Scientist: An arginine stands out on one strand of this site, in a SpoVT-AbrB domain-containing protein from Paenibacillus. The binder is an antibody Fv, numbered sequentially along each chain.

The target: MLKELKIAIDKQQQVSVRTKDGEITVGLPKHSTDPERVKIYTPNEVVSVPLNEINHVMRIIGLPVK

The starting design: VH: QVQLVQSGGEVKKPGASVKVSCKASGYNFLIGQISWVRQAPGQGLEWMGWIEPDDGETNYEQKFQGRVTMTTDTSTGTAYMELRSLTSDDTAVYYCARGFLNEENLELINGLAVWGQGTTVTVSS VL: DIQLTQSPDSLAVSLGERATINCKSSQSLLGKYRKKNALAWYQQKPGQPPKLLIYWASTRASGVPDRFSGSGSGTDFTLTISSLQAEDVAVYYCQQNRSQPYTFGGGTKVDIK

Computed backbone of the complex, before any changes:
């Protein structure tokens, strides 16, 4: 799953990320200055998620760019 | 149009199993959980669990652990919920449901935006 | 597990008047990473599946009339129907999406007085 996150960052693809407690964030993942975290850019906020809390990553391929 | 269409109603005897199908259309089936919710006659909504279609991961409510199996067939875009060892307490309408991603602004709708029509399962001797 | 308690169990409201439904959570519904309350409201009419009205506690789903509004944060949430219409007679449910299992409240039946 961290492999999928790395691919999404490199290809500038949206992801759906689910953490251990079931919280879901959809957005554009980018590198964080903290190597143990990822930043996910949603339309409303930038969400910082610890990498060790991520249970599931789904790349959202084929969504139109608007 | 995003749609979830369920299989028809069933009558079962105690001890039997039931498998309800939920055919999805109008979106990429691999994206997002499919949830199952049931409602006994005259009662409220009861969350049963979800399945991630992309990898088959499931999460079941504890009372159904060991009796329920949720699966998908990604080639047909269909989700399934099988409930085993039925009792009269399992008489209910069974729904599949899912969230929705607004493609224009990429906003995740944090809720069950799309519901199947429901499948009535009646368990009687 | 997070328990949701709705109140009242039922209520009767005159046409055009305000209906208020409460949902209390046993734990905060504020997201750990997303700073939004993970609470949804559904309307269910007889013989129909539930219909999503409100998500993130206060965001109205597409196509839902303006008279429906959600408010609250943390553990205390409210669904308000500002001017009850005949078609609003239904059972209303809250649901938390904060942590699994994603439990529902017990429901509130709204009738015309």
């Amino acid at each position: 799953m961290l492999k999928e996150l790395k691919i999404a960052i490199d290809k500038q693809q949206q992801v759906s990320v689910r953490t251990k407690d079931g919280e879901i964030t959809v957005g554009l993942p980018k590198h964080s200055t903290d190597p143990e975290r990822v930043k996910i850019y949603t339309p409303n906020e930038v969400v910082s998620v610890p990498l060790n809390e991520i249970n599931h990553v789904m790349r959202i391929i084929g969504l139109p760019v608007k | 149009q995003v749609q979830l269409v369920q299989s028809g109603g069933e009558v079962k005897k105690p001890g039997a199993s039931v498998k309800v199908s939920c055919k999805a259309s109008g979106y990429n089936f691999l994206i997002g959980q499919i949830s199952w919710v049931r409602q006994a006659p005259g009662q409220g909504l009861e969350w049963m669990g979800w399945i991630e279609p992309d990898d088959g991961e499931t999460n079941y409510e504890q009372k159904f652990q060991g009796r329920v199996t949720m699966t998908t067939d990604t080639s047909t875009g269909t989700a399934y919920m099988e409930l085993r060892s039925l009792t009269s307490d399992d008489t209910a309408v069974y729904y599949c449901a899912r969230g929705f991603l607004n493609e224009e602004n990429l906003e995740l709708i944090n809720g069950l935006a799309v519901w199947g029509q429901g499948t009535t399962v009646t368990v009687s001797s | 597990d997070i328990q949701l308690t709705q109140s009242p169990d039922s209520l009767a409201v005159s046409l055009g008047e305000r209906a208020t439904i409460n949902c209390k959570s046993s734990q905060s519904l504020l997201g750990k990473y997303r700073k939004k309350n993970a609470l949804a409201w559904y309307q269910q009419k007889p013989g129909q599946p539930p219909k999503l009205l409100i998500y993130w506690a206060s965001t109205r789903a597409s196509g839902v009339p303006d008279r429906f509004s959600g408010s609250g944060s943390g553990t205390d949430f409210t669904l308000t129907i500002s001017s009850l219409q005949a078609e609003d007679v239904a059972v209303y449910y809250c649901q938390q999406n904060r942590s699994q299992p994603y439990t529902f409240g017990g429901g509130t039946k709204v009738d015309i007085k």

How should I read the results?

Colleague: Structures and binding effects alike are model predictions, and experiments might disagree. I label antibody residues VH or VL; unlabelled ones, like that arginine, Arg18, are the target's. Each mutant is built on and compared with the working design, the best so far.

Scientist: What does VH E57V + VH E104G + VL K35R + VL Y102R do?

Colleague: It is predicted to diminish binding. VH Val57 cannot keep the glutamate's salt bridge to Arg18, and VH Gly104 loses a faint touch on Lys66. VL Arg35 hydrogen-bonds to the Glu45 backbone, while VL Arg102 preserves the tyrosine's bond to the Gly22 backbone. No single change can be blamed.

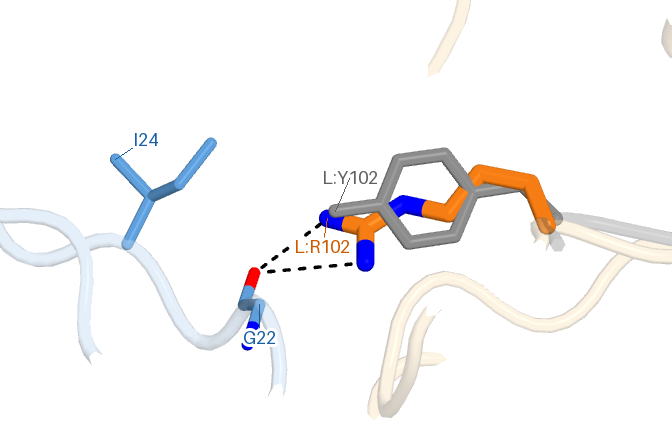
VL Y102R near Gly22 and Ile24, with the old side chain gray, the new one orange and target residues blue. The close-ups each come from a single predicted structure, whose polar contacts are dashed; the text goes by what most predictions agree on, which may be fewer bonds.

Scientist: And VH I31W + VH E57W + VH N105F + VL Y33S?

Colleague: The modelled interface deteriorates sharply, leaving no reliable placement of the antibody. VL Tyr33 normally rests against Thr19, Glu23, Val49 and Pro50, a surface serine is probably too small to cover. Bulky rings near Ile60, Arg18 and Pro43 could also interfere.

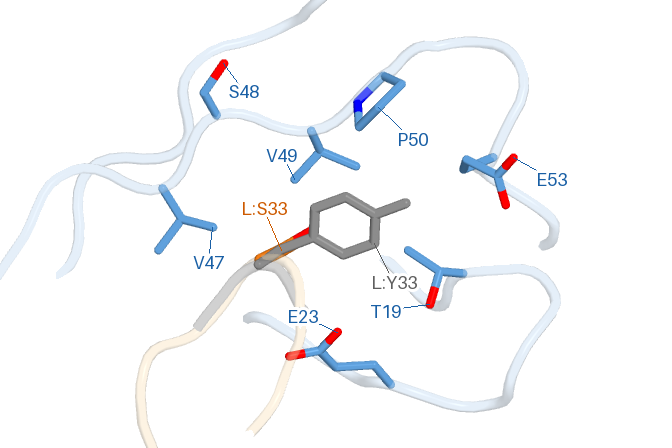
VL Y33S with Thr19, Glu23, Val49 and Pro50.

Scientist: What about VL R34H + VL Y102R?

Colleague: The prediction is essentially unchanged. In CDR-L1, VL His34 keeps the backbone hydrogen bond with Glu23 but gives up the arginine's salt bridge to Glu45 and its packing on Thr25 and Val47. VL Arg102 still bonds to Gly22. New contact between VH Leu106 and Leu63 may compensate.

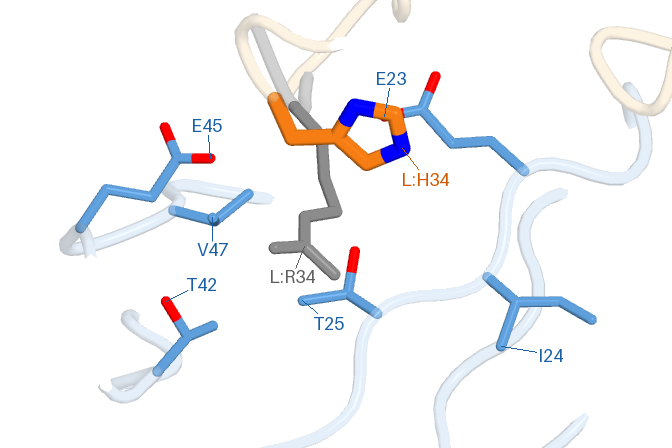
VL R34H with Glu23, Thr25, Glu45 and Val47.

Scientist: How does VH N28Y + VL R34V fare?

Colleague: It comes out ahead in the prediction and becomes the working design. In CDR-H1, VH Tyr28 reaches Leu63, where asparagine makes no lasting contact. VL Val34 loses the Glu45 salt bridge but stays against Glu23 and Val47, and VH Leu101 settles on Val26. Added hydrophobic contact plausibly helps.

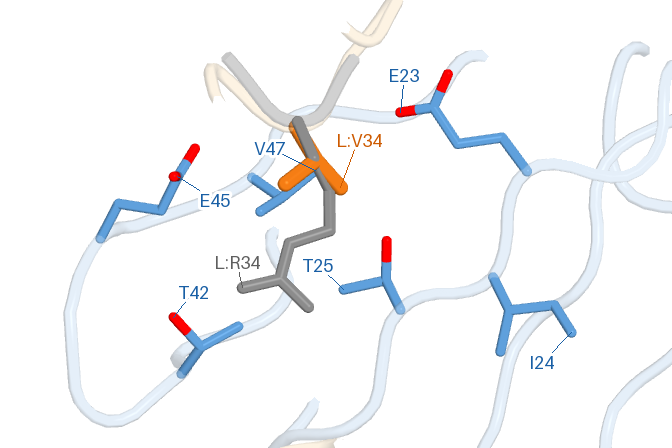
VL R34V with Glu23, Thr25, Glu45 and Val47.

Scientist: What happens with VL V34R + VL Y102R?

Colleague: That is a predicted loss. VL Arg34 recovers the Glu45 salt bridge and VL Arg102 holds the Gly22 backbone, but in CDR-L3, VL Ser99 and VL Gln100 slip off Asp21 and Gly22. A restored charge pair apparently guarantees nothing.

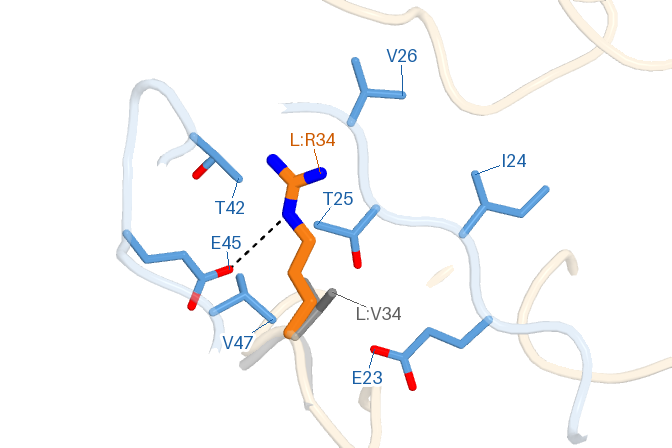
VL V34R with Glu23, Thr25, Glu45 and Val47.

Scientist: And VH E57A + VL K35N?

Colleague: Predicted binding holds level. VH Ala57 drops the salt bridge to Arg18, while VL Asn35 bonds to the Glu45 backbone as lysine does. Even VH Tyr28 leaves Leu63, so neither that contact nor this salt bridge looks indispensable.

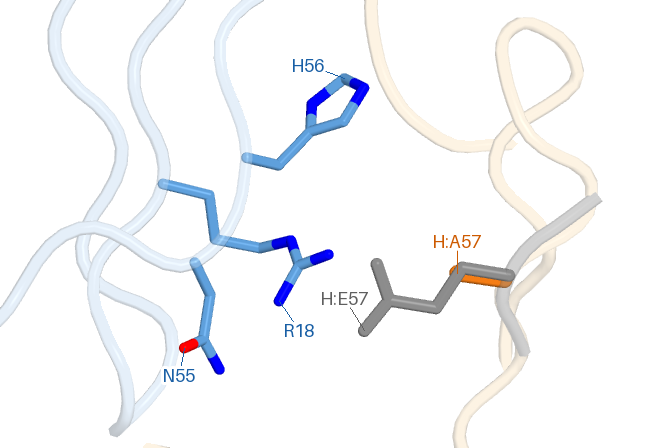
VH E57A beside Arg18, Asn55 and His56.

Scientist: What about VH L106Y + VL K35R?

Colleague: The modelled interface is no better or worse. In CDR-H3, VH Tyr106 lies against Gln14 and Leu63, which leucine only grazes, and VL Arg35 retains the Glu45 backbone bond. VL Tyr33 loses Val49, perhaps cancelling any benefit.

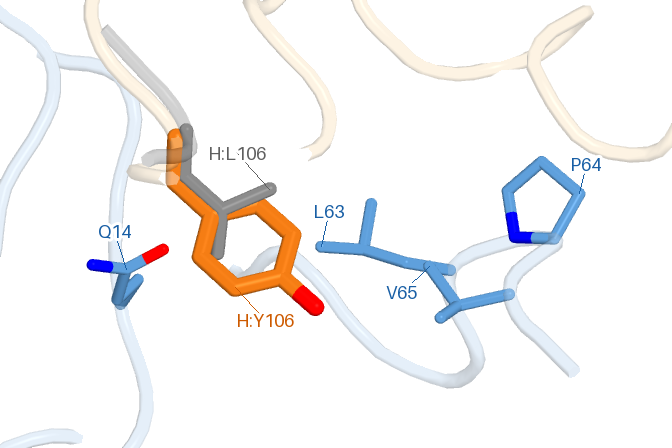
VH L106Y with Gln14, Leu63, Pro64 and Val65.

Scientist: How about VH D55L + VH E107Q?

Colleague: It falls far behind in the prediction. VH Leu55 sits more closely on His56 than aspartate does, but VH Gln107 loses the glutamate's hydrogen bond to Asn44, and CDR-L3 loses contact with Asp21. Both changes remove a negative charge, and either could be responsible.

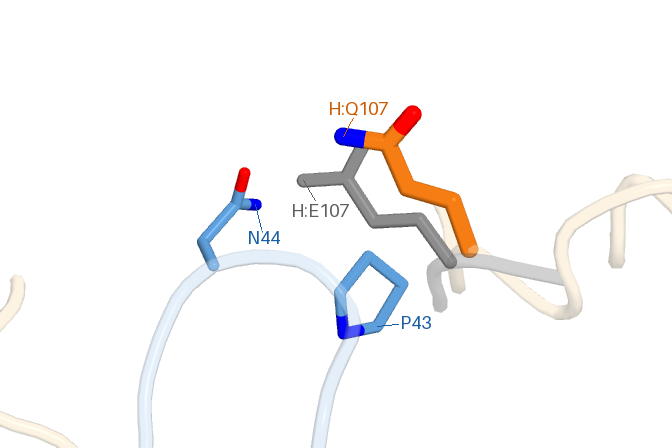
VH E107Q beside Pro43 and Asn44.

Scientist: And VH E52D + VL V34R + VL T59S + VL Y102R?

Colleague: This is predicted to boost binding, and all of it carries forward. In CDR-H2, the shorter VH Asp52 keeps the Arg18 salt bridge and packs against that arginine instead of His56, while VH Glu57 gives up its bridge. VL Arg34 pairs with Glu23 and Glu45, and VL Arg102 bonds to the backbones of Asp21 and Gly22. VH Leu30 also gains Met58, and VH Gln33 gains Gly22 and Ile24.

These same arginines alone give a predicted loss, so the other changes make the difference. VL position 59 has no lasting target contact, making VH Asp52 the likelier cause.

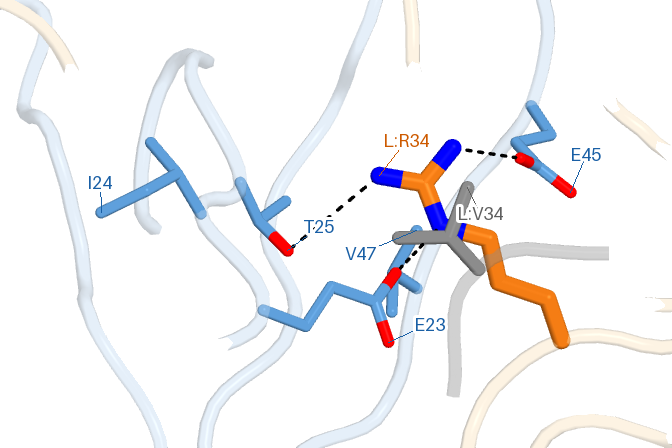
VL V34R with Glu23, Ile24, Thr25, Glu45 and Val47.

Scientist: What does VH Y28I + VH D52Q + VH D55T + VL S99H do?

Colleague: It brings a large predicted loss. VH Asp52 and VH Asp55 both pair with Arg18 in the working design, and their neutral replacements cannot. VH Glu57 resumes its bridge, apparently an inadequate substitute. VH Ile28 also misses Leu63, while VL position 99 stays clear of the target. I suspect the lost charges most.

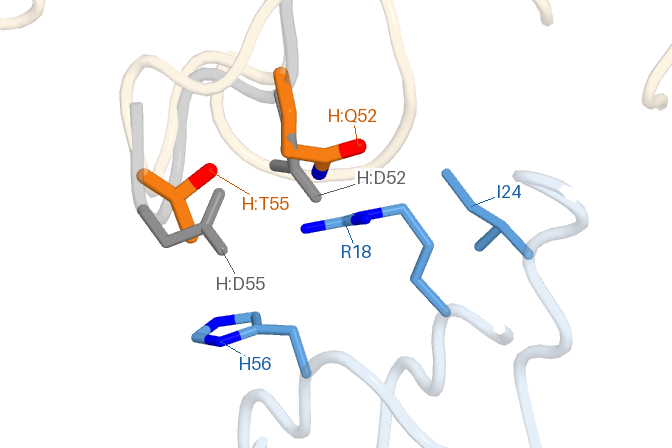
VH D55T + VH D52Q with Arg18, Ile24 and His56.

Scientist: And VH Y28N + VH E107R?

Colleague: The modelled interface deteriorates. VH Asn28 loses Leu63, and VH Arg107 merely brushes Pro43, without the hydrogen bond to Asn44. Nearby, VH Asn105 and VH Leu108 leave Pro43 and Val26. As with glutamine at VH position 107, the Asn44 bond may matter, but another change clouds the comparison.

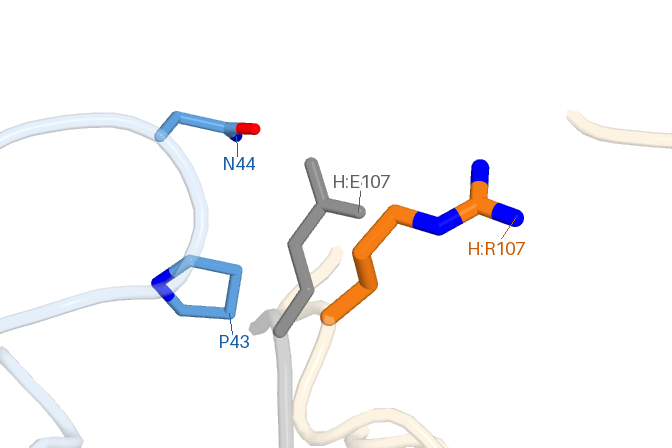
VH E107R beside Pro43 and Asn44.

Scientist: What about VH D54S + VL Q100N?

Colleague: That gives a predicted gain and becomes the working design. VH Ser54 keeps the aspartate's hydrogen bond to His56 and its contact with Met58, without the charge. The shorter VL Asn100 eases off Asp21, which forms a salt bridge with VL Arg98. The contacts don't reveal which change helps.

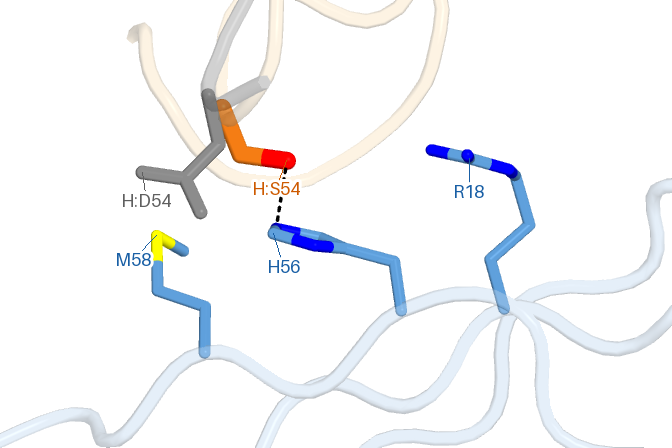
VH D54S with Arg18, His56 and Met58.

Scientist: How does VH S54A + VH E57A compare?

Colleague: It draws level in the prediction. VH Ala54 still touches Met58 but cannot hydrogen-bond to His56, and VH Ala57 largely withdraws from Arg18. The bridge from VL Arg98 to Asp21 also goes. These contacts seem dispensable here.

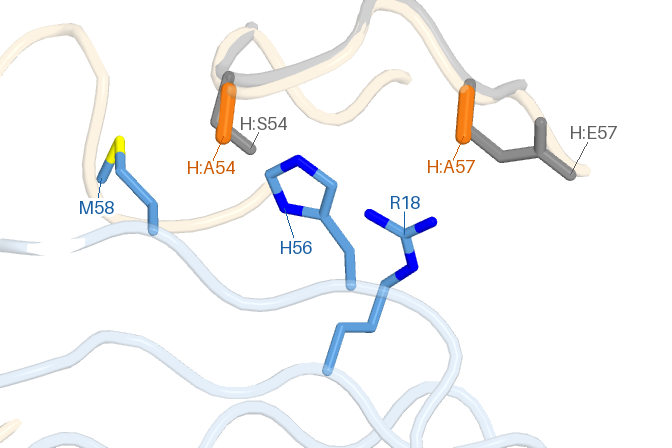
VH S54A + VH E57A with Arg18, His56 and Met58.

Scientist: And VH I34V + VH S54A?

Colleague: Predicted binding hardly moves. Neither side chain at VH position 34 engages the target, and VH Ala54 again keeps Met58 while losing the His56 bond. That suggests a small side chain suffices there, with or without a hydroxyl.

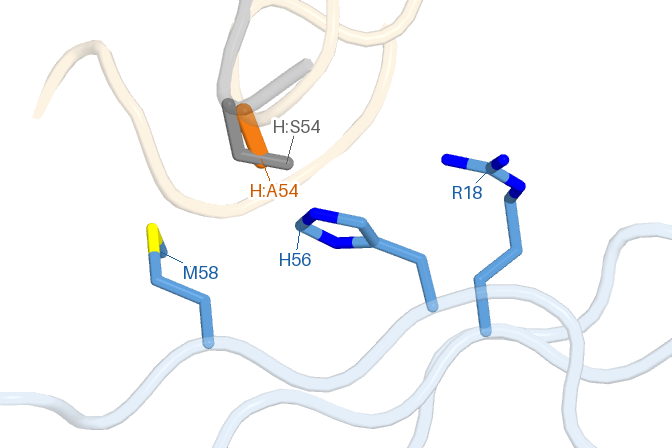
VH S54A with Arg18, His56 and Met58.

Scientist: What happens with VH L30D + VL R34E?

Colleague: It is predicted to diminish binding greatly. VL Glu34 puts a negative charge beside Glu23 and Glu45, so repulsion probably replaces the arginine's attraction. VH Asp30 still contacts Met58, though a carboxylate suits that greasy neighbour less than leucine does and may share the blame.

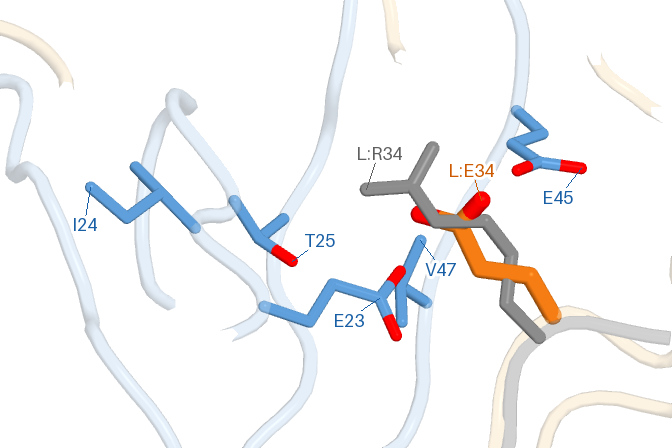
VL R34E with Glu23, Thr25, Glu45 and Val47.

Scientist: Which design is best overall?

Colleague: The one carrying VH N28Y + VH E52D + VH D54S + VL T59S + VL Q100N + VL Y102R, with VL Arg34 restored. It comes out far ahead of the start in the prediction, with a confidently modelled interface.

Its sequence: VH: QVQLVQSGGEVKKPGASVKVSCKASGYYFLIGQISWVRQAPGQGLEWMGWIDPSDGETNYEQKFQGRVTMTTDTSTGTAYMELRSLTSDDTAVYYCARGFLNEENLELINGLAVWGQGTTVTVSS VL: DIQLTQSPDSLAVSLGERATINCKSSQSLLGKYRKKNALAWYQQKPGQPPKLLIYWASSRASGVPDRFSGSGSGTDFTLTISSLQAEDVAVYYCQQNRSNPRTFGGGTKVDIK

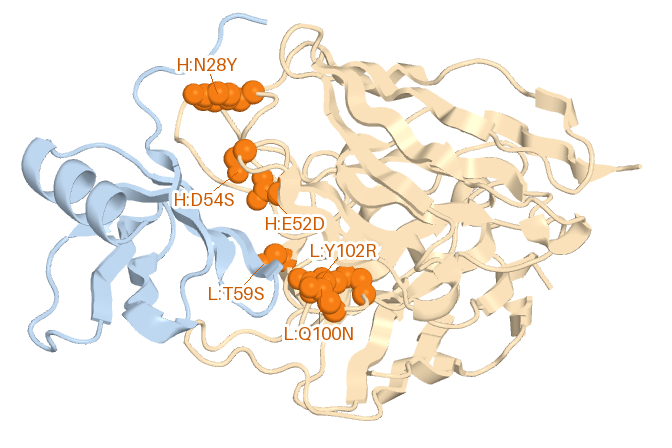
The whole final complex, with the target pale blue, the binder pale orange and side chains that differ from the start as orange spheres.

Scientist: So what does this target want from a binder?

Colleague: The predictions favor aspartates at VH positions 52 and 55 around Arg18, and VH Glu107 reaching Asn44. Across the site, Glu23 and Glu45 suit VL Arg34, although valine and histidine are tolerated in some combinations. VL Arg102 fits the backbone at Asp21 and Gly22, but its benefit appears to depend on accompanying changes.

They also favor aromatic or hydrophobic cover: VL Tyr33 on Thr19 and Pro50, VH Tyr28 on Leu63, VH Leu30 on Met58 and VH Leu108 on Ile24 and Val26. VH position 54 can be small and neutral, and VH position 57 accepts alanine.

Since every mutant combines changes, the warnings are inferences: avoid an acid at VL position 34, stripping the acids from VH positions 52, 55 and 107, or shrinking VL Tyr33 while crowding the interface with large rings.